# Variants of a minibinder against BadR

BadR is a bacterial transcriptional activator. The site considered here lay along one of its helices and took in a nearby loop.

Target sequence: MPQERRTEQGEAVTALILDVFRLNGRLLIEGDRLVSGLGLTSARWQILGAIAYADQPESVAAHARTMGVHRQGVQRIVNEMHKEGIIGFEPNPHHKRAHLVVLTQKGKTLYEAAILRQNPWVNELSTGLSLDDLMTAQKVIDLLRTRLEEASTQESES

Starting binder sequence: VPMTAEERDAFLLMWVATFDMMEAKGAPQSEVDRLNAYLDLFLRGELSPAAVREFLAFLERLIDRYQDPESTRAIRRHSRKMLEYLRRSGQ

The binder's first helix lay against the target helix from Gln105 to Arg117 and reached Leu38 in the loop, while its second helix supplied further contacts. All structures, and all verdicts on whether a swap strengthened, weakened or maintained binding, came from computation and were not measured. Each mutant was built on and compared with the reference, meaning the best design up to that point.

## L13E

Leu13, in the binder's first helix, rested against target Leu38 and was swapped for glutamate. The predicted effect was negative. The mutant could not be placed on the target with confidence, perhaps because a carboxylate is a poor partner for a nonpolar leucine.

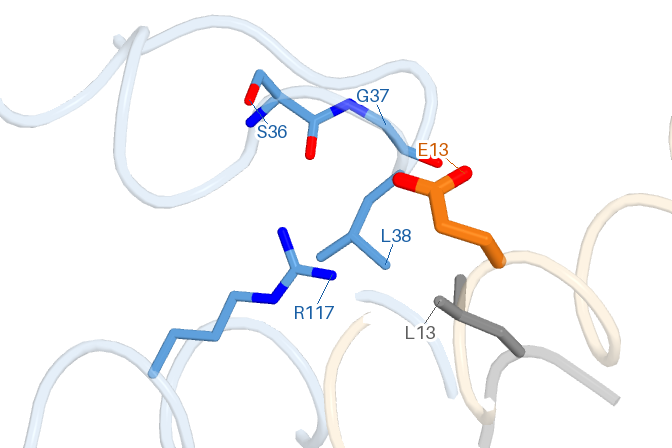
L13E near target Leu38 and Arg117, with the old side chain in gray, the new one in orange and target residues in blue. Throughout, dashed lines are the polar contacts of just the one model drawn; only those that persist from model to model count as bonds in the text.

## L39Y

Tyrosine replaced Leu39, which touched target Gln105 and Thr109 from the binder's second helix. This mutant was a poorer predicted binder. No reliable bound arrangement emerged, so crowding by the larger ring is only a possible explanation.

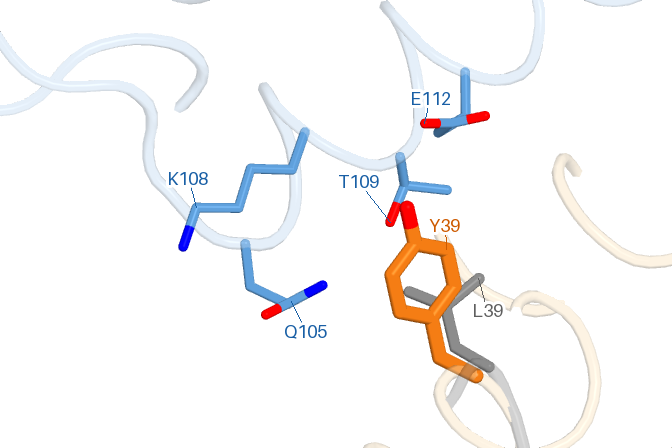
L39Y with target Gln105, Lys108, Thr109 and Glu112.

## R8M

Arg8 of the first helix, which lay against target Leu116, became methionine. The swap was predicted to impair binding. Its placement on the target was uncertain, and the old contact does not explain the loss, since methionine ordinarily suits a leucine neighbor.

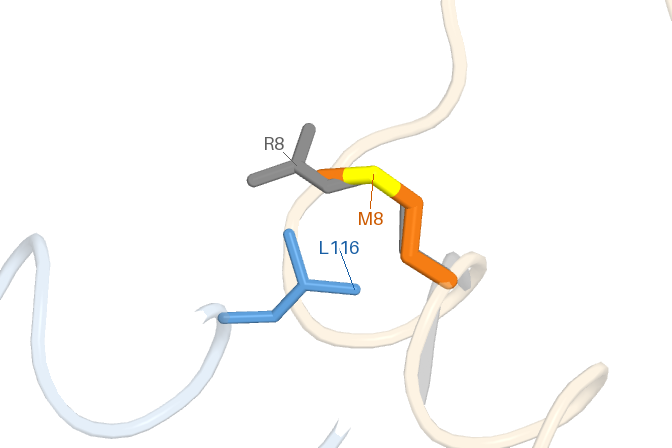
R8M beside target Leu116.

## D9E

The binder's Asp9, a first-helix residue salt-bridged to target Arg117, was lengthened to glutamate. Predicted binding was improved, and this mutant became the reference. Glu9 kept the salt bridge, and its extra methylene may have let the charges meet with less strain.

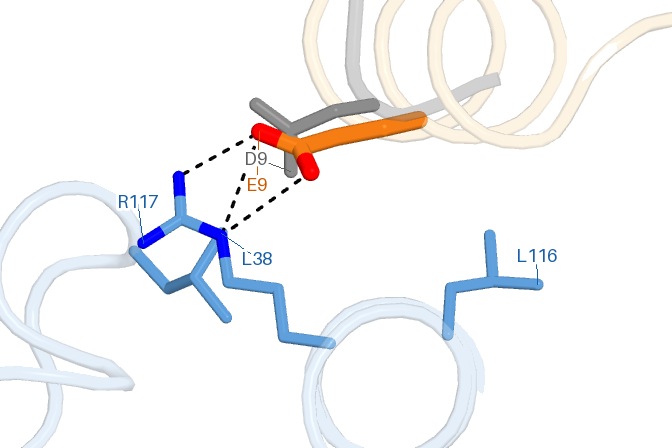
D9E with target Leu38, Leu116 and Arg117.

## A5M

Early in the first helix, Ala5 only grazed target Leu116 and was exchanged for methionine. Predicted binding was essentially unchanged, and the swap was not kept. Met5 settled against target Leu116 and Pro120, but added contact at this edge of the site apparently mattered little.

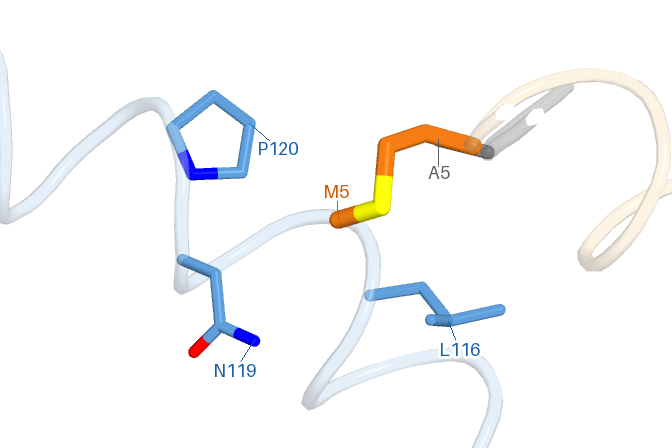
A5M near target Leu116, Asn119 and Pro120.

## L13H and N36Q

Histidine replaced Leu13, the partner of target Leu38, while glutamine replaced second-helix Asn36, which brushed target Gln105. The pair was predicted to be severely damaging. No dependable model of the complex resulted. Losing a nonpolar contact with the loop would agree with L13E, but the two swaps were not tested separately.

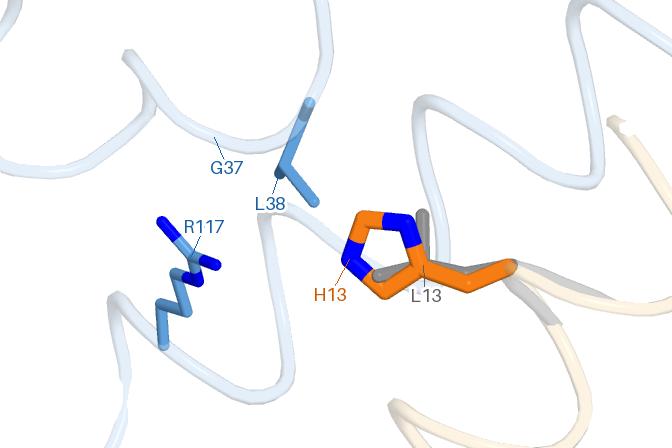
L13H, with the mutant overlaid on the earlier design's pose, near target Gly37, Leu38 and Arg117.

## L43R

Leu43 in the second helix, which leaned on target Glu112, was swapped for arginine. The predicted effect was strongly positive, and Arg43 joined Glu9 in the reference. Arg43 still lay against Glu112, but also formed a salt bridge with it and hydrogen bonds to target Gln105 and Thr109. Elsewhere, binder Glu9 gained packing against target Arg117. The likely reason for the gain is that arginine supplied the positive charge and hydrogen-bond donors that this polar, acidic patch could use.

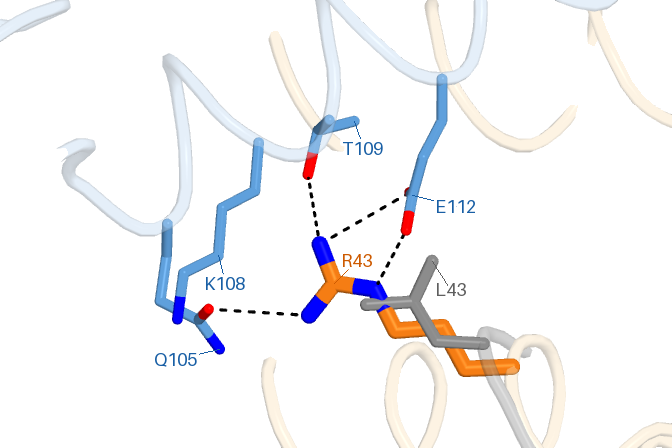
L43R among target Gln105, Lys108, Thr109 and Glu112.

## L39A

The binder's Leu39, now only in light contact with target Gln105 and Thr109, was trimmed to alanine. Predicted binding was reduced. Ala39 had no consistent contact with the target, although binder Arg43 picked up packing against target Lys108. Leucine may have usefully filled space that a methyl group could not.

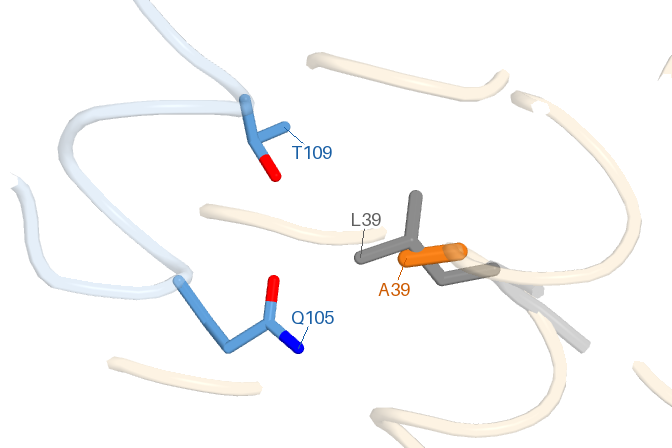
L39A beside target Gln105 and Thr109.

## R43E

Glutamate replaced the binder's Arg43, which had bridged to target Glu112 and hydrogen-bonded to Gln105 and Thr109. The result was a much poorer predicted binder. Those interactions disappeared, and Glu43 put a negative charge close to Glu112. Repulsion probably compounded the loss, which firmer contact between binder Leu39 and target Gln105 did not offset.

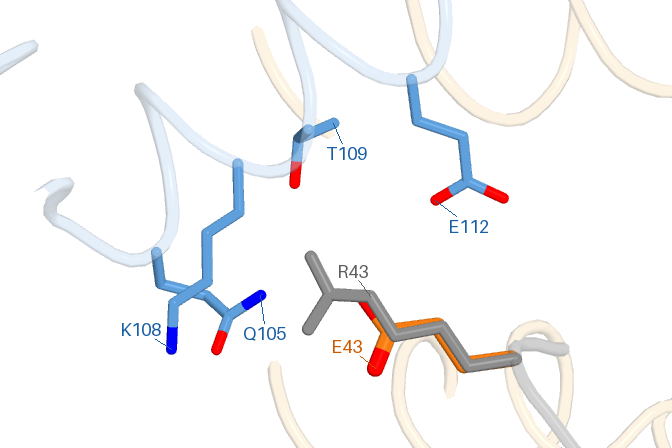
R43E with target Gln105, Lys108, Thr109 and Glu112.

## L39F

Leu39, which skimmed target Gln105 and Thr109, was changed to phenylalanine. This was predicted to impair binding greatly. The ring packed against both residues, but binder Arg43 lost its hydrogen bonds to them. The bulkier side chain seems to have gained its contacts at the expense of more valuable polar ones.

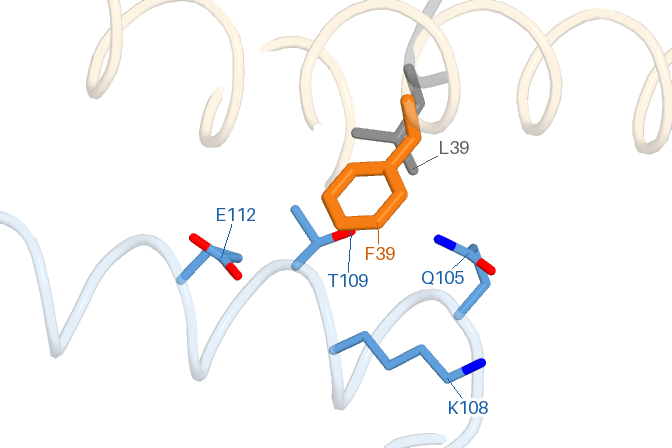
L39F near target Gln105, Lys108, Thr109 and Glu112.

## L39P

Proline took the place of the same leucine, with its faint contacts to target Gln105 and Thr109. The swap was predicted to be tolerated, with no clear gain, so the reference kept Leu39. Pro39 lay against Gln105, which also gained hydrogen bonds from binder Asp40 and the backbone of binder Asn36, while binder Trp15 reached target Lys106. Proline usually strains a helix, and these added contacts may have balanced that cost.

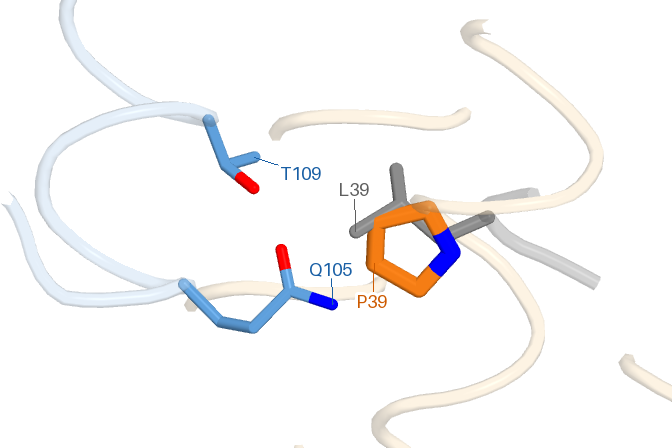
L39P beside target Gln105 and Thr109.

## W15D

Trp15 in the first helix covered target Gln105 and Thr109 and was swapped for aspartate. Predicted binding was sharply reduced. The mutant had no well-defined position on the target. A short, charged side chain presumably could not replace the broad packing surface of the indole ring.

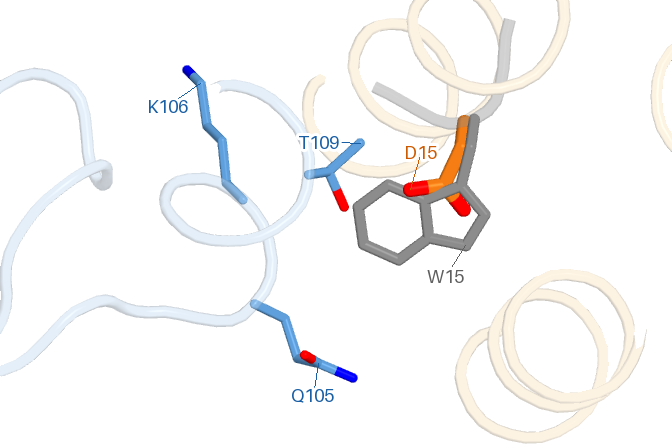
W15D with target Gln105, Lys106 and Thr109.

## N36D and F42Y

In the second helix, Asn36, which grazed target Gln105, became aspartate, and Phe42, which by now had no stable target contact, became tyrosine. The predicted effect was about neutral, and the reference stayed as it was. Asp36 remained at the fringe of Gln105, and Tyr42 just reached target Glu112 and Leu116. Such marginal contacts may have counted for little, though opposing effects could also have cancelled.

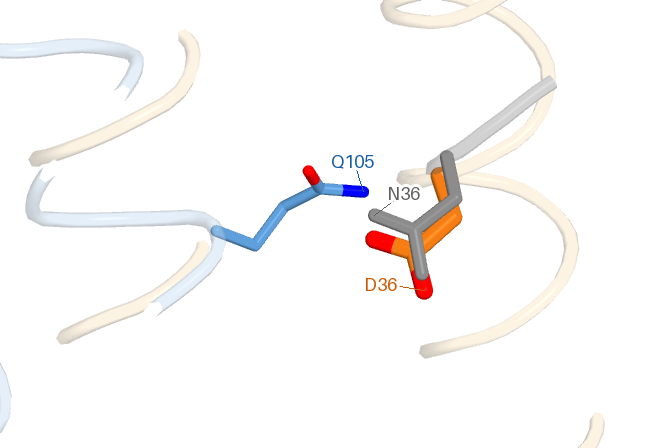
N36D beside target Gln105.

## R8K and F42Y

Lysine replaced Arg8, which rested on target Leu116, and tyrosine again replaced Phe42, which lacked a steady partner on the target. The combination was predicted to be advantageous, and both swaps entered the reference. Lys8 maintained the packing against Leu116, while Tyr42 lightly touched target Glu112 and Leu116. These small differences do not explain the gain, and since neither swap was tried alone, neither can take the credit.

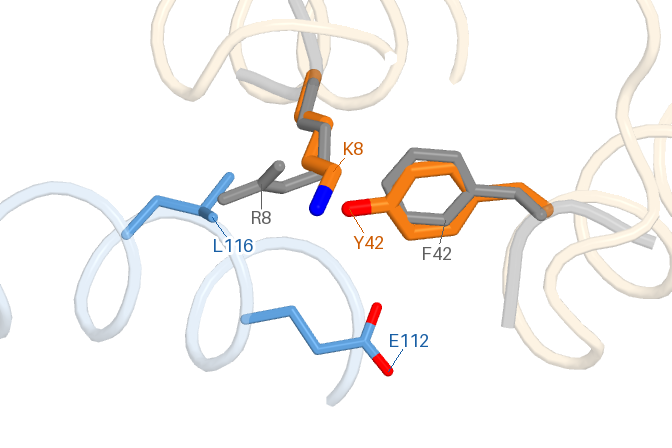
R8K and F42Y with target Glu112 and Leu116.

## K8Y and R43L

Lys8, lying against target Leu116, became tyrosine, and Arg43, bonded to target Gln105, Thr109 and Glu112, reverted to leucine. Together they had a strongly negative predicted effect. Tyr8 still met Leu116, whereas Leu43 made no lasting target contact. Loss of the arginine's polar interactions is a likely cause, given the single swaps at position 43, although Tyr8 may have contributed.

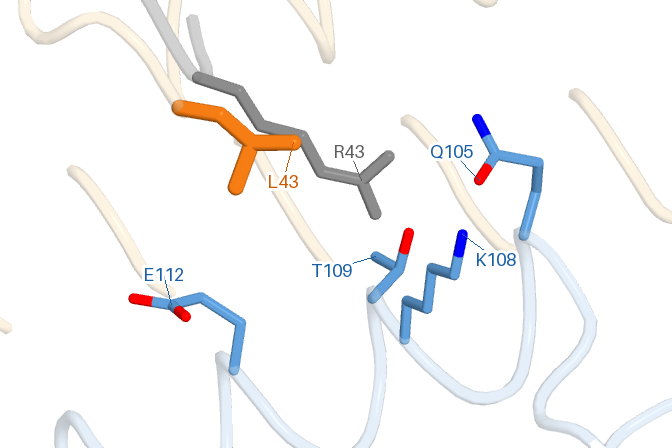
R43L among target Gln105, Lys108, Thr109 and Glu112.

## E9I and V16Q

Isoleucine replaced Glu9, the salt-bridge partner of target Arg117, and glutamine replaced first-helix Val16, which nestled among target Lys106, Thr109 and Leu110. This mutant was a poorer predicted binder. Ile9 touched target Ala113, Leu116 and Arg117, and binder Glu6 took over the salt bridge. Gln16 met target Gln105, Lys106 and Thr109, hydrogen-bonding to the last, but no longer reached Leu110.

Binder Leu12 also lost contact with target Thr109 and Ala113, as did binder Leu13 with target Leu38. This suggests that the first helix sat less snugly, for which either swap could be responsible.

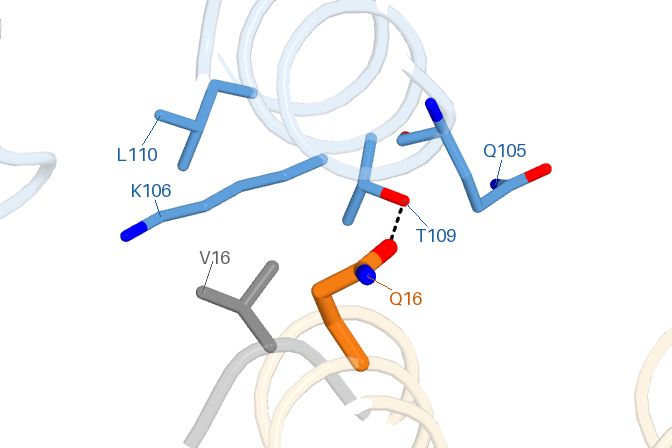
V16Q with target Gln105, Lys106, Thr109 and Leu110.

## E9P

The binder's Glu9, which both packed and paired its charge with target Arg117, was swapped for proline. The change was predicted to be highly damaging. Pro9 lay against target Leu116 instead, and binder Leu39 gained packing against target Gln105. The missing salt bridge probably mattered, and proline may also have distorted the first helix.

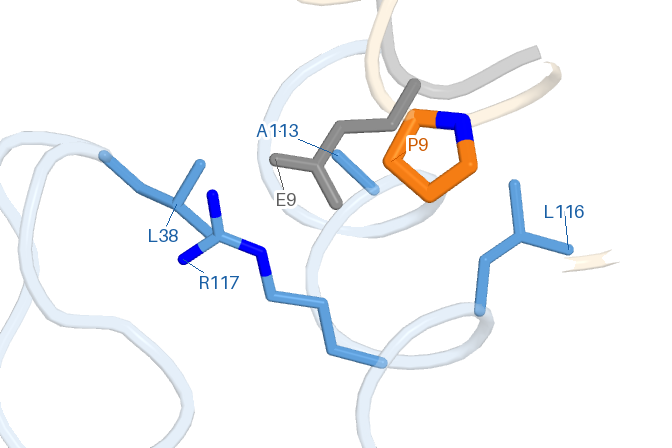
E9P near target Leu38, Ala113, Leu116 and Arg117.

## The design with R8K, D9E, F42Y and L43R

The best design overall was the reference that carried D9E, L43R and the pair R8K and F42Y. It was a far better predicted binder than the starting design, and its interface was modelled with confidence.

Final binder sequence: VPMTAEEKEAFLLMWVATFDMMEAKGAPQSEVDRLNAYLDLYRRGELSPAAVREFLAFLERLIDRYQDPESTRAIRRHSRKMLEYLRRSGQ

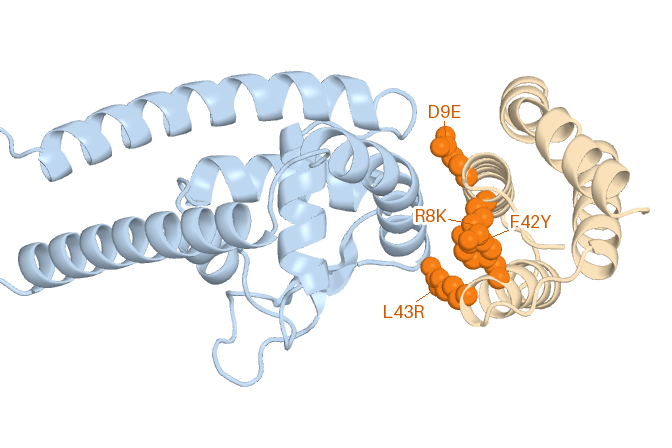
The whole final complex, with BadR in pale blue, the binder in pale orange and the side chains that differ from the start as orange spheres.

## What the predictions favored against BadR

The predictions favored a largely nonpolar first-helix face flanked by complementary charges. Binder Leu13 met target Leu38, and binder Trp15 covered target Gln105 and Thr109; an acidic swap at either position reduced predicted binding. Leu12 packed against target Thr109, Glu112 and Ala113, and Val16 against target Lys106, Thr109 and Leu110. Target Lys106 also received packing from binder Phe19 and a salt bridge from binder Asp20. Positions 12, 19 and 20 were never varied, and position 16 only in a pair, so their preferences are less certain.

The clearest gains came from long, charged side chains facing opposite charges: glutamate at binder position 9 for target Arg117 and, above all, arginine at position 43 for target Glu112, with hydrogen bonds to Gln105 and Thr109. Binder Lys8 and Tyr42 were favored together near target Leu116. Position 39 did best with a medium-sized nonpolar residue, either leucine or proline.

The predictions argued against an acid or leucine at binder position 43, aromatic rings or alanine at 39, proline at 9 and methionine at 8. Extra contact alone did not ensure better predicted binding, especially when it came with the loss of existing hydrogen bonds.